# Designing a minibinder for a clostridial DUF7768 protein

The target was a DUF7768 domain-containing protein from Clostridia.

Target sequence: MYKNHEGFSDPTAGKAISNAMREYREKQKAIYRRRSEIKGRKKVYVISQFSGNIPENVRKAQAYGRYVIRKRCIPVTSHPLYPQMLDMAADGTETAEARELGTMFGLALLAVCDEAWCFTSGLPEDAISEGMKTELEEARRLGIPIKMIKGEDIWKERQ

Starting binder sequence: GKAFFDAIAEATDLAHRLGAPKNDKLAADFIAMLEESTGYYMKGQSDKAYDVAREFIEKYRSQ

Computed backbone of the complex, before any changes:
Amino acid sequence: MYKNHEGFSDPTAGKAISNAMREYREKQKAIYRRRSEIKGRKKVYVISQFSGNIPENVRKAQAYGRYVIRKRCIPVTSHPLYPQMLDMAADGTETAEARELGTMFGLALLAVCDEAWCFTSGLPEDAISEGMKTELEEARRLGIPIKMIKGEDIWKERQ
Amino acid sequence: GKAFFDAIAEATDLAHRLGAPKNDKLAADFIAMLEESTGYYMKGQSDKAYDVAREFIEKYRSQ
Repeated sequence: MYKNHEGFSDPTAGKAISNAMREYREKQKAIYRRRSEIKGRKKVYVISQFSGNIPENVRKAQAYGRYVIRKRCIPVTSHPLYPQMLDMAADGTETAEARELGTMFGLALLAVCDEAWCFTSGLPEDAISEGMKTELEEARRLGIPIKMIKGEDIWKERQ
Repeated sequence: GKAFFDAIAEATDLAHRLGAPKNDKLAADFIAMLEESTGYYMKGQSDKAYDVAREFIEKYRSQ
């Protein structure tokens, strides 16, 4: 029971105010704690194939991003964003300039990441694509740790 | 053209060398520079795009 010898003439009202203040403080502590935890997470640049079947490769990049989140890291990926952000030619095709800008954006985003995780398709000839090779070479040049992950393995870990 | 891409590459190297992965303010400044500089470039204003990138480089090189 909340006691009030001067400012409250109603013990029930004083208890309700005290409870509301406690709930507010607990909620603020939880928000602050979660924001601090997220700020401490590693940023992971997602390297995966873009060219070829672009819609499918964008969907794969999204799945890789969710995997990074499940590993309690912050995913950074360009594949879902670049077709939406860069102007295409009037006929809808990607210009050479748009490709060069997209590469520049990817390498710039990589430079602000803590690690690079490279997801492969698992196919027998699914070599690292030329775009992926460019990103891997830049990560090596910058000294950014690289983790190689088979794309199919993102489904083997539940949590 | 080439001057813009070279400046962005220089700014990218600088930001990383100064610890952008662990420095939220530096990373935010770099991303803001990238957005503004590229915005000018896509409008055909390559000189302004270059100047934006150079300003970032000079700001952080002097620190």

All structures and binding effects described here were computed rather than measured.

## Contacts along the two binder helices

The first design, H16->I/I31->E, was expected to be a much weaker binder than the start. In binder helix 1, H16 had hydrogen-bonded to the backbone of target A111 and L142 and packed against L142 and I144, while I31 in helix 2 had only grazed target L109. No reliable pose emerged. An isoleucine side chain cannot form those hydrogen bonds, and glutamate may have suited the nonpolar surface poorly.

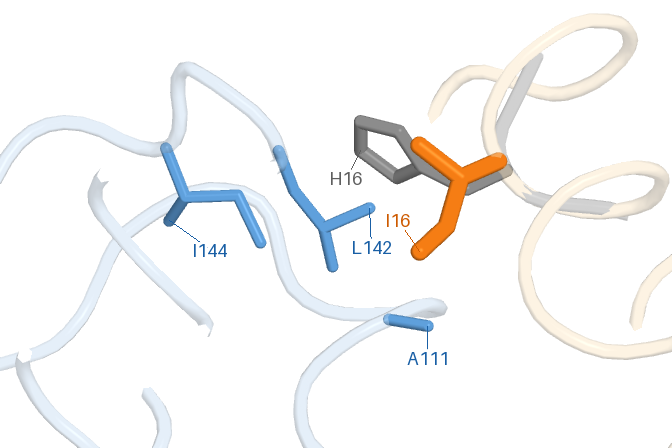
H16->I near target A111, L142 and I144, with the variant laid onto the earlier pose; close-ups show old side chains in gray, new ones in orange and target residues in blue. Each close-up shows one of several predicted models, with close polar atoms joined by dashes; the text counts only contacts that most of the models share.

F4->L/T38->A was predicted to destabilize the complex. Binder F4 had rested on target M104, and T38 on target F105. The new binder could not be placed with confidence, perhaps because both smaller side chains covered less of this hydrophobic surface.

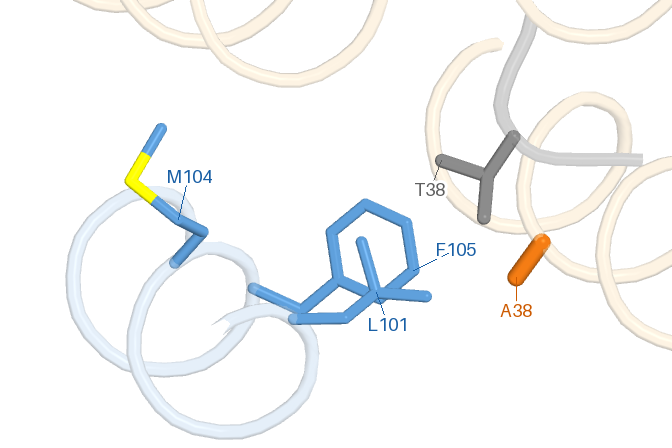
T38->A beside target L101, M104 and F105.

A much weaker binder was expected from D13->S/I31->M. Binder D13 had formed a salt bridge with target R141, which neutral serine could not replace. That loss seemed more consequential than altering the marginal I31 contact, although the pose was too uncertain to tell.

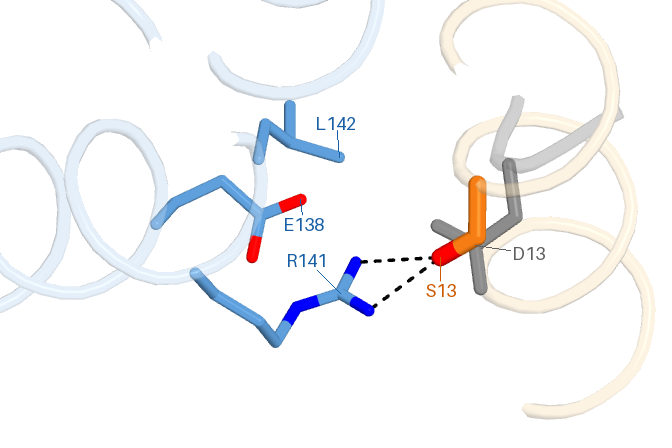
D13->S near target E138, R141 and L142.

A27->S/E35->F was predicted to stabilize the complex greatly. Neither helix 2 position had made steady contact before. Now F35 packed against target F105, and S27 brushed target V112. Binder F4, I31 and L34 also gained packing on target L101, V112 and L109, respectively. Replacing a charge with an aromatic ring plausibly extended the hydrophobic interface, though the edits were not tested separately. Both were carried forward in the new running best.

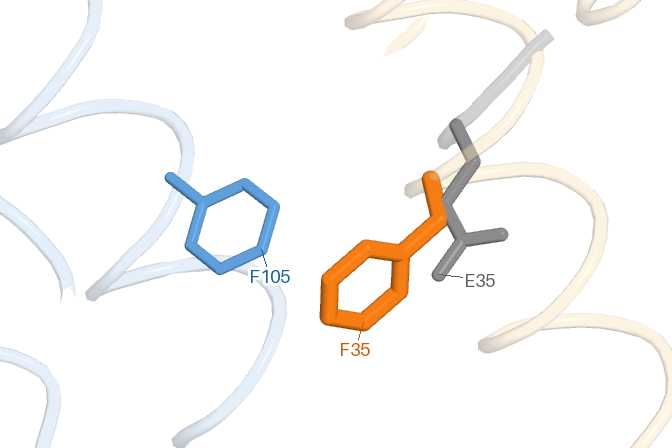
E35->F beside target F105.

## The binder loop and the flanking hydrophobic contacts

With A20->Q/I31->T, predicted stability was essentially unchanged, and the running best was retained. In the loop, A20 had packed on target V112; glutamine kept that contact, packed on A111 and hydrogen-bonded to its backbone. Binder F35 also reached target L109. However, T31 only skimmed V112, F4 left target L101, and H16 lost its hydrogen bonds to the target backbone. Gains and losses may have cancelled.

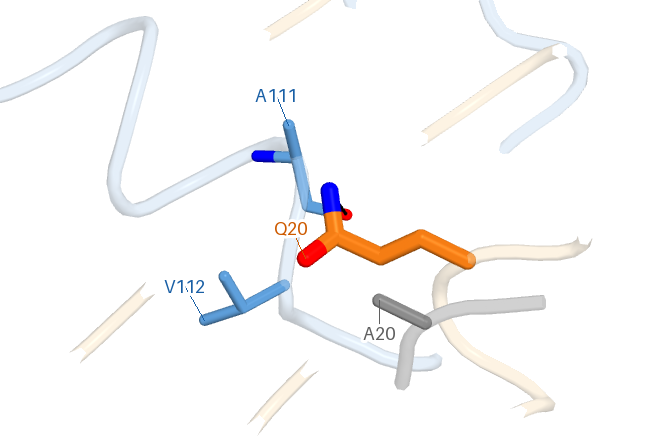
A20->Q beside target A111 and V112.

The design F5->M/S27->P was expected to be a far weaker binder. Binder F5 had lain across target E100, L101 and M104, while S27 had lightly touched V112. No dependable pose was found. Methionine lacks the ring's broad face, and proline could have distorted helix 2.

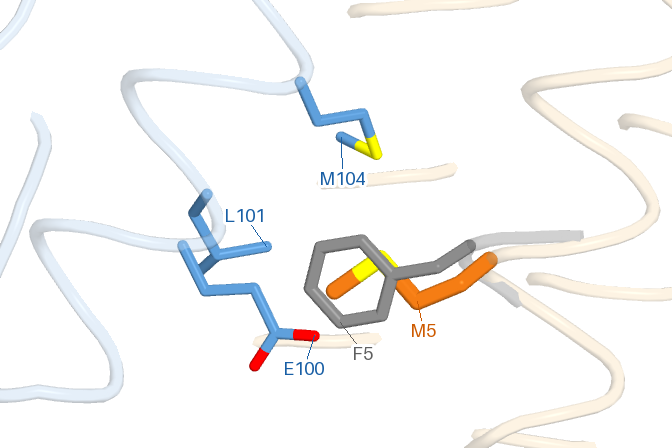
F5->M near target E100, L101 and M104.

F4->L/A20->F was predicted to destabilize the complex severely. It removed the ring that packed on target L101 and M104 and put a bulky one where alanine had met target V112. Lost packing or a crowded loop could account for this, but the binder's placement was unresolved.

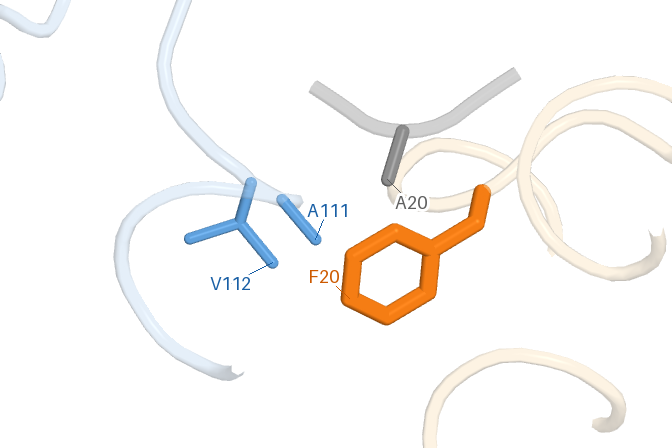
A20->F near target A111 and V112.

For A20->E/F30->L, the expectation was a much weaker binder. Binder F30 had covered target A108 and V112, and leucine may have filled that space less well. Glutamate also brought a charge near the nonpolar V112. Without a trustworthy pose, neither explanation could be checked.

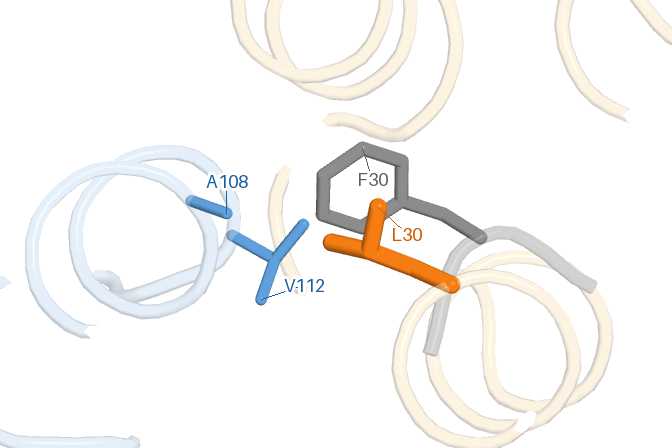
F30->L near target A108 and V112.

Strong destabilization was predicted for F4->I/T38->L. Binder I4 made no steady contact where phenylalanine had packed on target L101 and M104. L38 kept target F105 but exchanged L101 for M85. Elsewhere, binder T12 gained target A108, while P21 lost target D114 and M42 lost L101. The thinner coverage of L101 and M104 probably outweighed the gains.

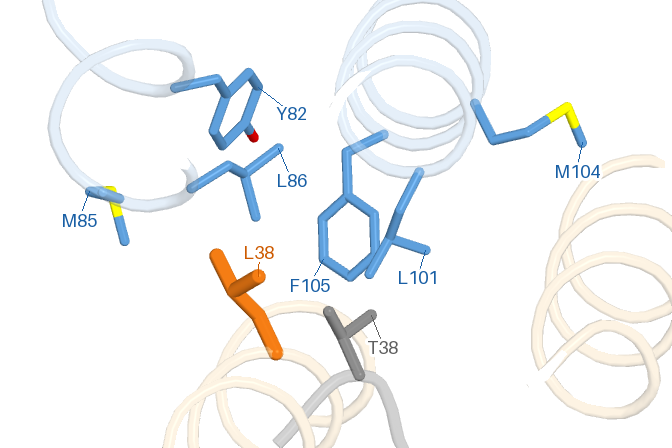
T38->L among target Y82, M85, L86, L101, M104 and F105.

P21->L/I31->T was expected to be a far weaker binder. Binder P21 had packed on target V112, C113 and D114, with its backbone hydrogen-bonded to K43, and I31 had packed on V112. The variant had no convincing pose. Since T31 had been tolerated alongside Q20, suspicion fell on the loss of proline, whose rigidity may have shaped the loop.

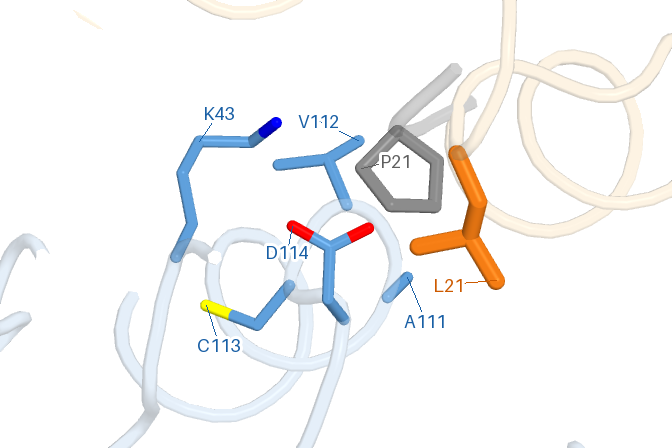
P21->L near target K43, A111, V112, C113 and D114.

## The polar edges and helix 2

K22->N/Y41->H was predicted to destabilize the complex markedly. The salt bridge from binder K22 to target D114 dwindled to a slight touch. Y41 had hydrogen-bonded to target E97 and packed on E97 and L101, but the shorter histidine scarcely reached either. Binder T38 and M42 also lost L101, and I31 lost V112. Weakening both edges apparently loosened the packing between them.

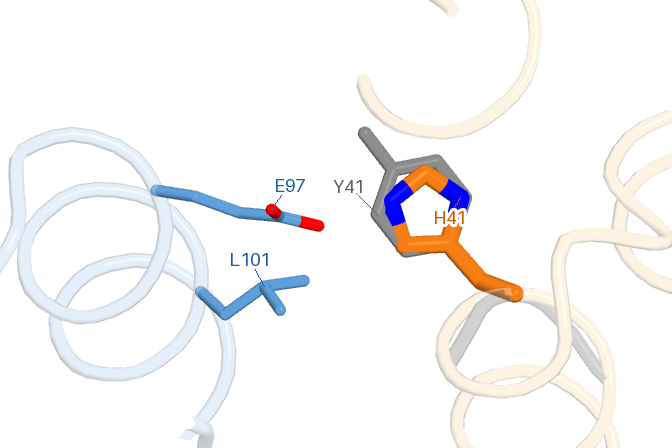
Y41->H near target E97 and L101, with the old binder laid onto the new pose.

The pair I31->W/F35->M gave what was expected to be a much weaker binder. Binder I31 had packed on target V112 and F35 on F105, and the variant could not be positioned reliably. Tryptophan may have been too large, while methionine gave up the aromatic pairing.

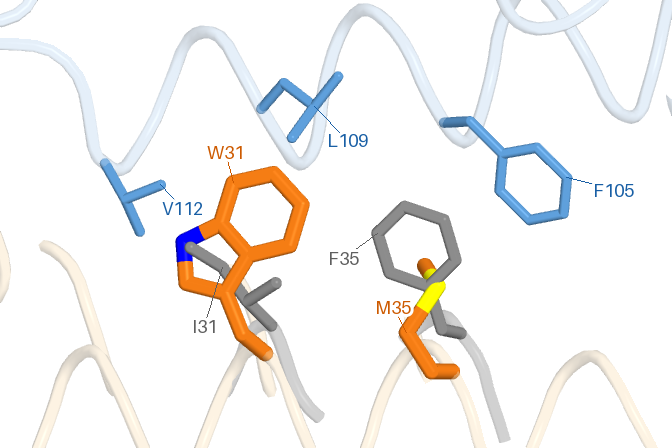
I31->W/F35->M near target F105, L109 and V112.

S27->T/T38->M left predicted stability about the same and was not carried forward. Binder T27 grazed target K43 as well as V112, and M38 packed on L101 and F105 as threonine had, although F4 lost L101. Position 38 could thus accommodate a longer, flexible side chain, with no evident benefit.

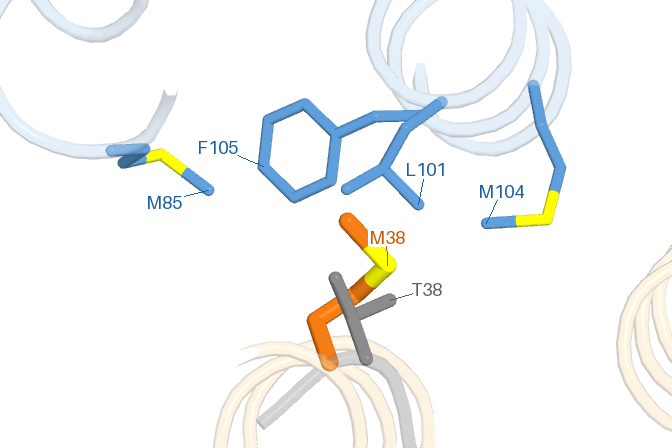
T38->M among target M85, L101, M104 and F105.

## Packing along the target's central helix

F5->Y/L34->I was expected to be a far weaker binder. Binder Y5 retained the contacts with target E100, L101 and M104, whereas I34 kept F105 and A108 but no longer reached L109. Binder M42 gained target L86, and F4 lost L101. Isoleucine's branching or tyrosine's hydroxyl may have fitted poorly, but these modest contact changes did not explain so large an effect.

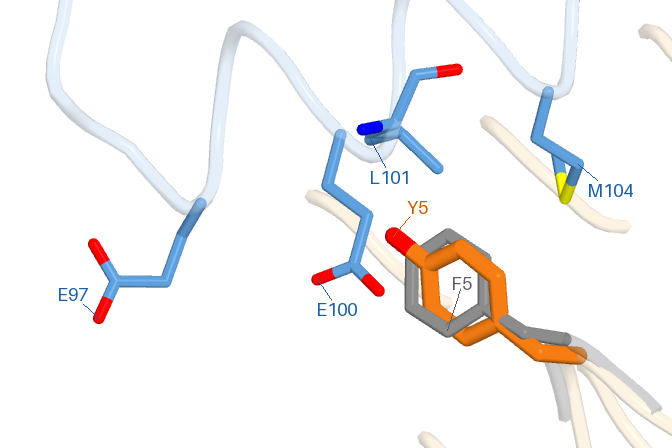
F5->Y beside target E97, E100, L101 and M104.

T12->I/A15->V was predicted to stabilize the complex. In helix 1, T12 had only brushed target L107, A108 and A111, and isoleucine packed against them all. V15, like alanine, made no steady contact. Binder S27 settled onto target V112, while F4 lost L101 and H16 lost both its I144 packing and its hydrogen bond to A111. Filling the nonpolar patch at position 12 was the likelier cause, though an indirect effect of V15 remained possible. Both edits entered the running best.

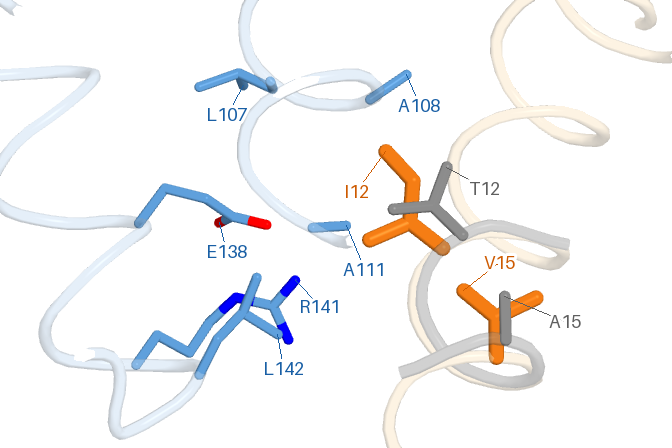
T12->I/A15->V near target L107, A108, A111, E138, R141 and L142.

A large destabilization was predicted for F5->W/A20->V. Binder F5 had packed on target E100, L101 and M104, while A20 by now lay only lightly against A111 and V112. The pose became uncertain, possibly because the larger ring or the branched loop residue fitted badly.

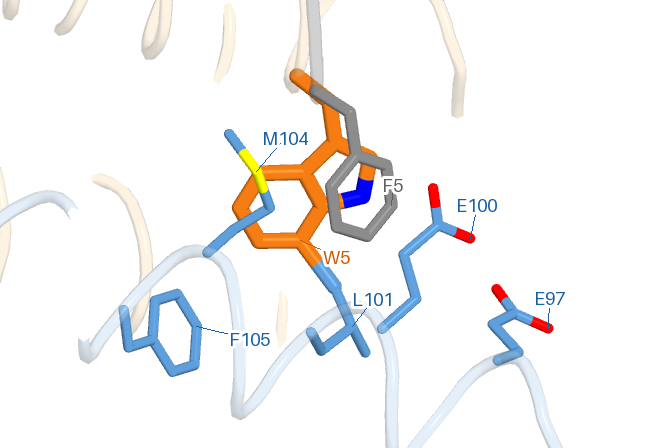
F5->W near target E97, E100, L101, M104 and F105.

F30->Y/Y41->F was expected to be a much weaker binder. It added a hydroxyl to the ring facing nonpolar target A108 and V112, and removed the one that hydrogen-bonded to target E97. Either change could have been costly, and no credible pose was available to distinguish them.

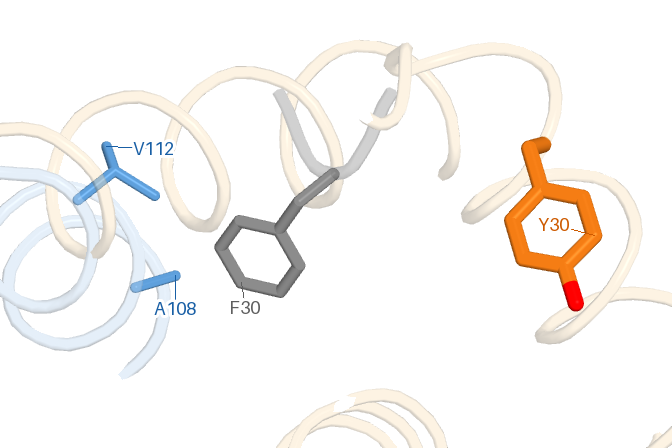
F30->Y near target A108 and V112, with the variant laid onto the earlier pose.

With F5->I/L34->M, the complex was predicted to be strongly destabilized. Binder I5 kept target E100 and M104 but lost L101, and M34 kept F105 and A108 but lost L109. Both residues remained hydrophobic, which suggested that shape mattered as well.

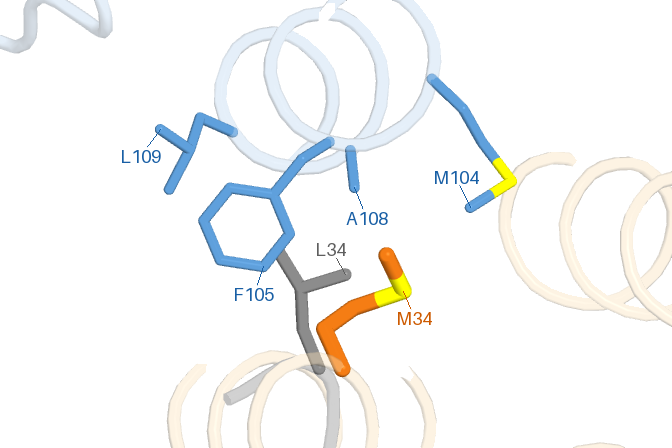
L34->M among target M104, F105, A108 and L109.

F5->W/F35->W was expected to be a far weaker binder. Binder W5 held target L101 and M104 but left E100, and W35 reached beyond F105 to target L81 and M85. Meanwhile, binder Y41 lost its hydrogen bond and packing with target E97. The larger rings may have displaced this end of the interface.

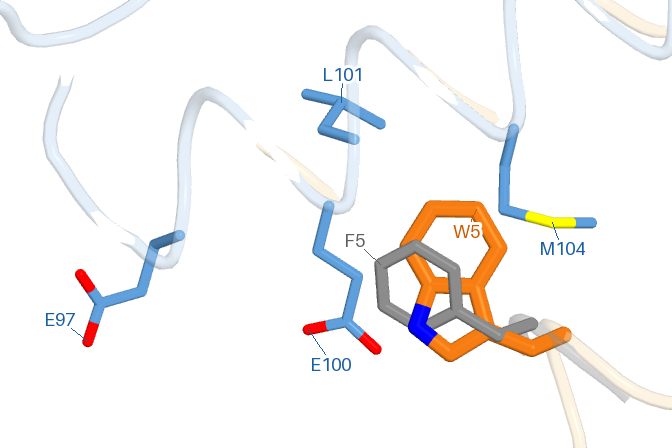
F5->W beside target E97, E100, L101 and M104.

## What the target wants from a binder

The best design overall carried T12->I/A15->V/A27->S/E35->F. It was expected to be a much stronger binder than the start, and its interface was modelled with confidence.

Final binder sequence: GKAFFDAIAEAIDLVHRLGAPKNDKLSADFIAMLFESTGYYMKGQSDKAYDVAREFIEKYRSQ

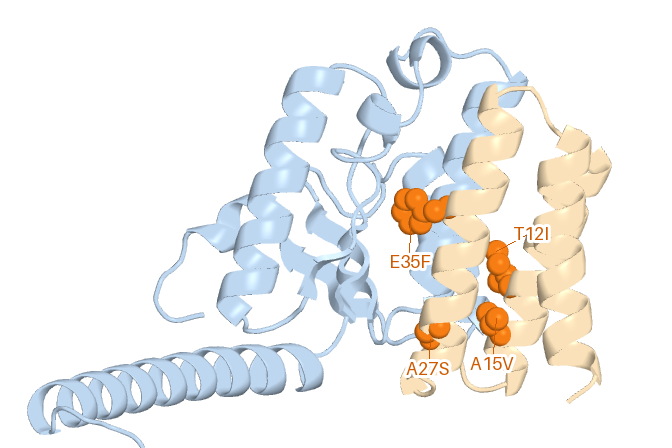
The final complex, with the target in pale blue, the binder in pale orange and side chains that differ from the start as orange spheres.

The predictions favored close hydrophobic coverage of the target helix from L101 to V112. From binder helix 1, F4, F5 and I8 covered target M104, F5 also met E100 and L101, and I12 filled the patch at L107, A108 and A111. From helix 2, S27, F30 and I31 met target V112, F30 and L34 covered A108, L34 and F35 packed on F105, and T38 and M42 met L101. Phenylalanine was favored at binder positions 4, 5, 30 and 35, and leucine at 34, where neither substitute reached target L109.

At the edges, the predictions favored an acid at binder position 13 for target R141, a base at 22 for D114, and tyrosine at 41 for E97. They also favored keeping binder H16 against target L142 and P21 against V112 and C113.

Designs that removed these edge residues, resized the phenylalanines or put proline in helix 2 fared poorly in the predictions, as did those with phenylalanine, glutamate or valine at position 20. Because edits always came in pairs, these preferences remained inferences. Both predicted gains included a larger hydrophobic side chain at an underused position facing nonpolar target surface, with the established core residues left in place.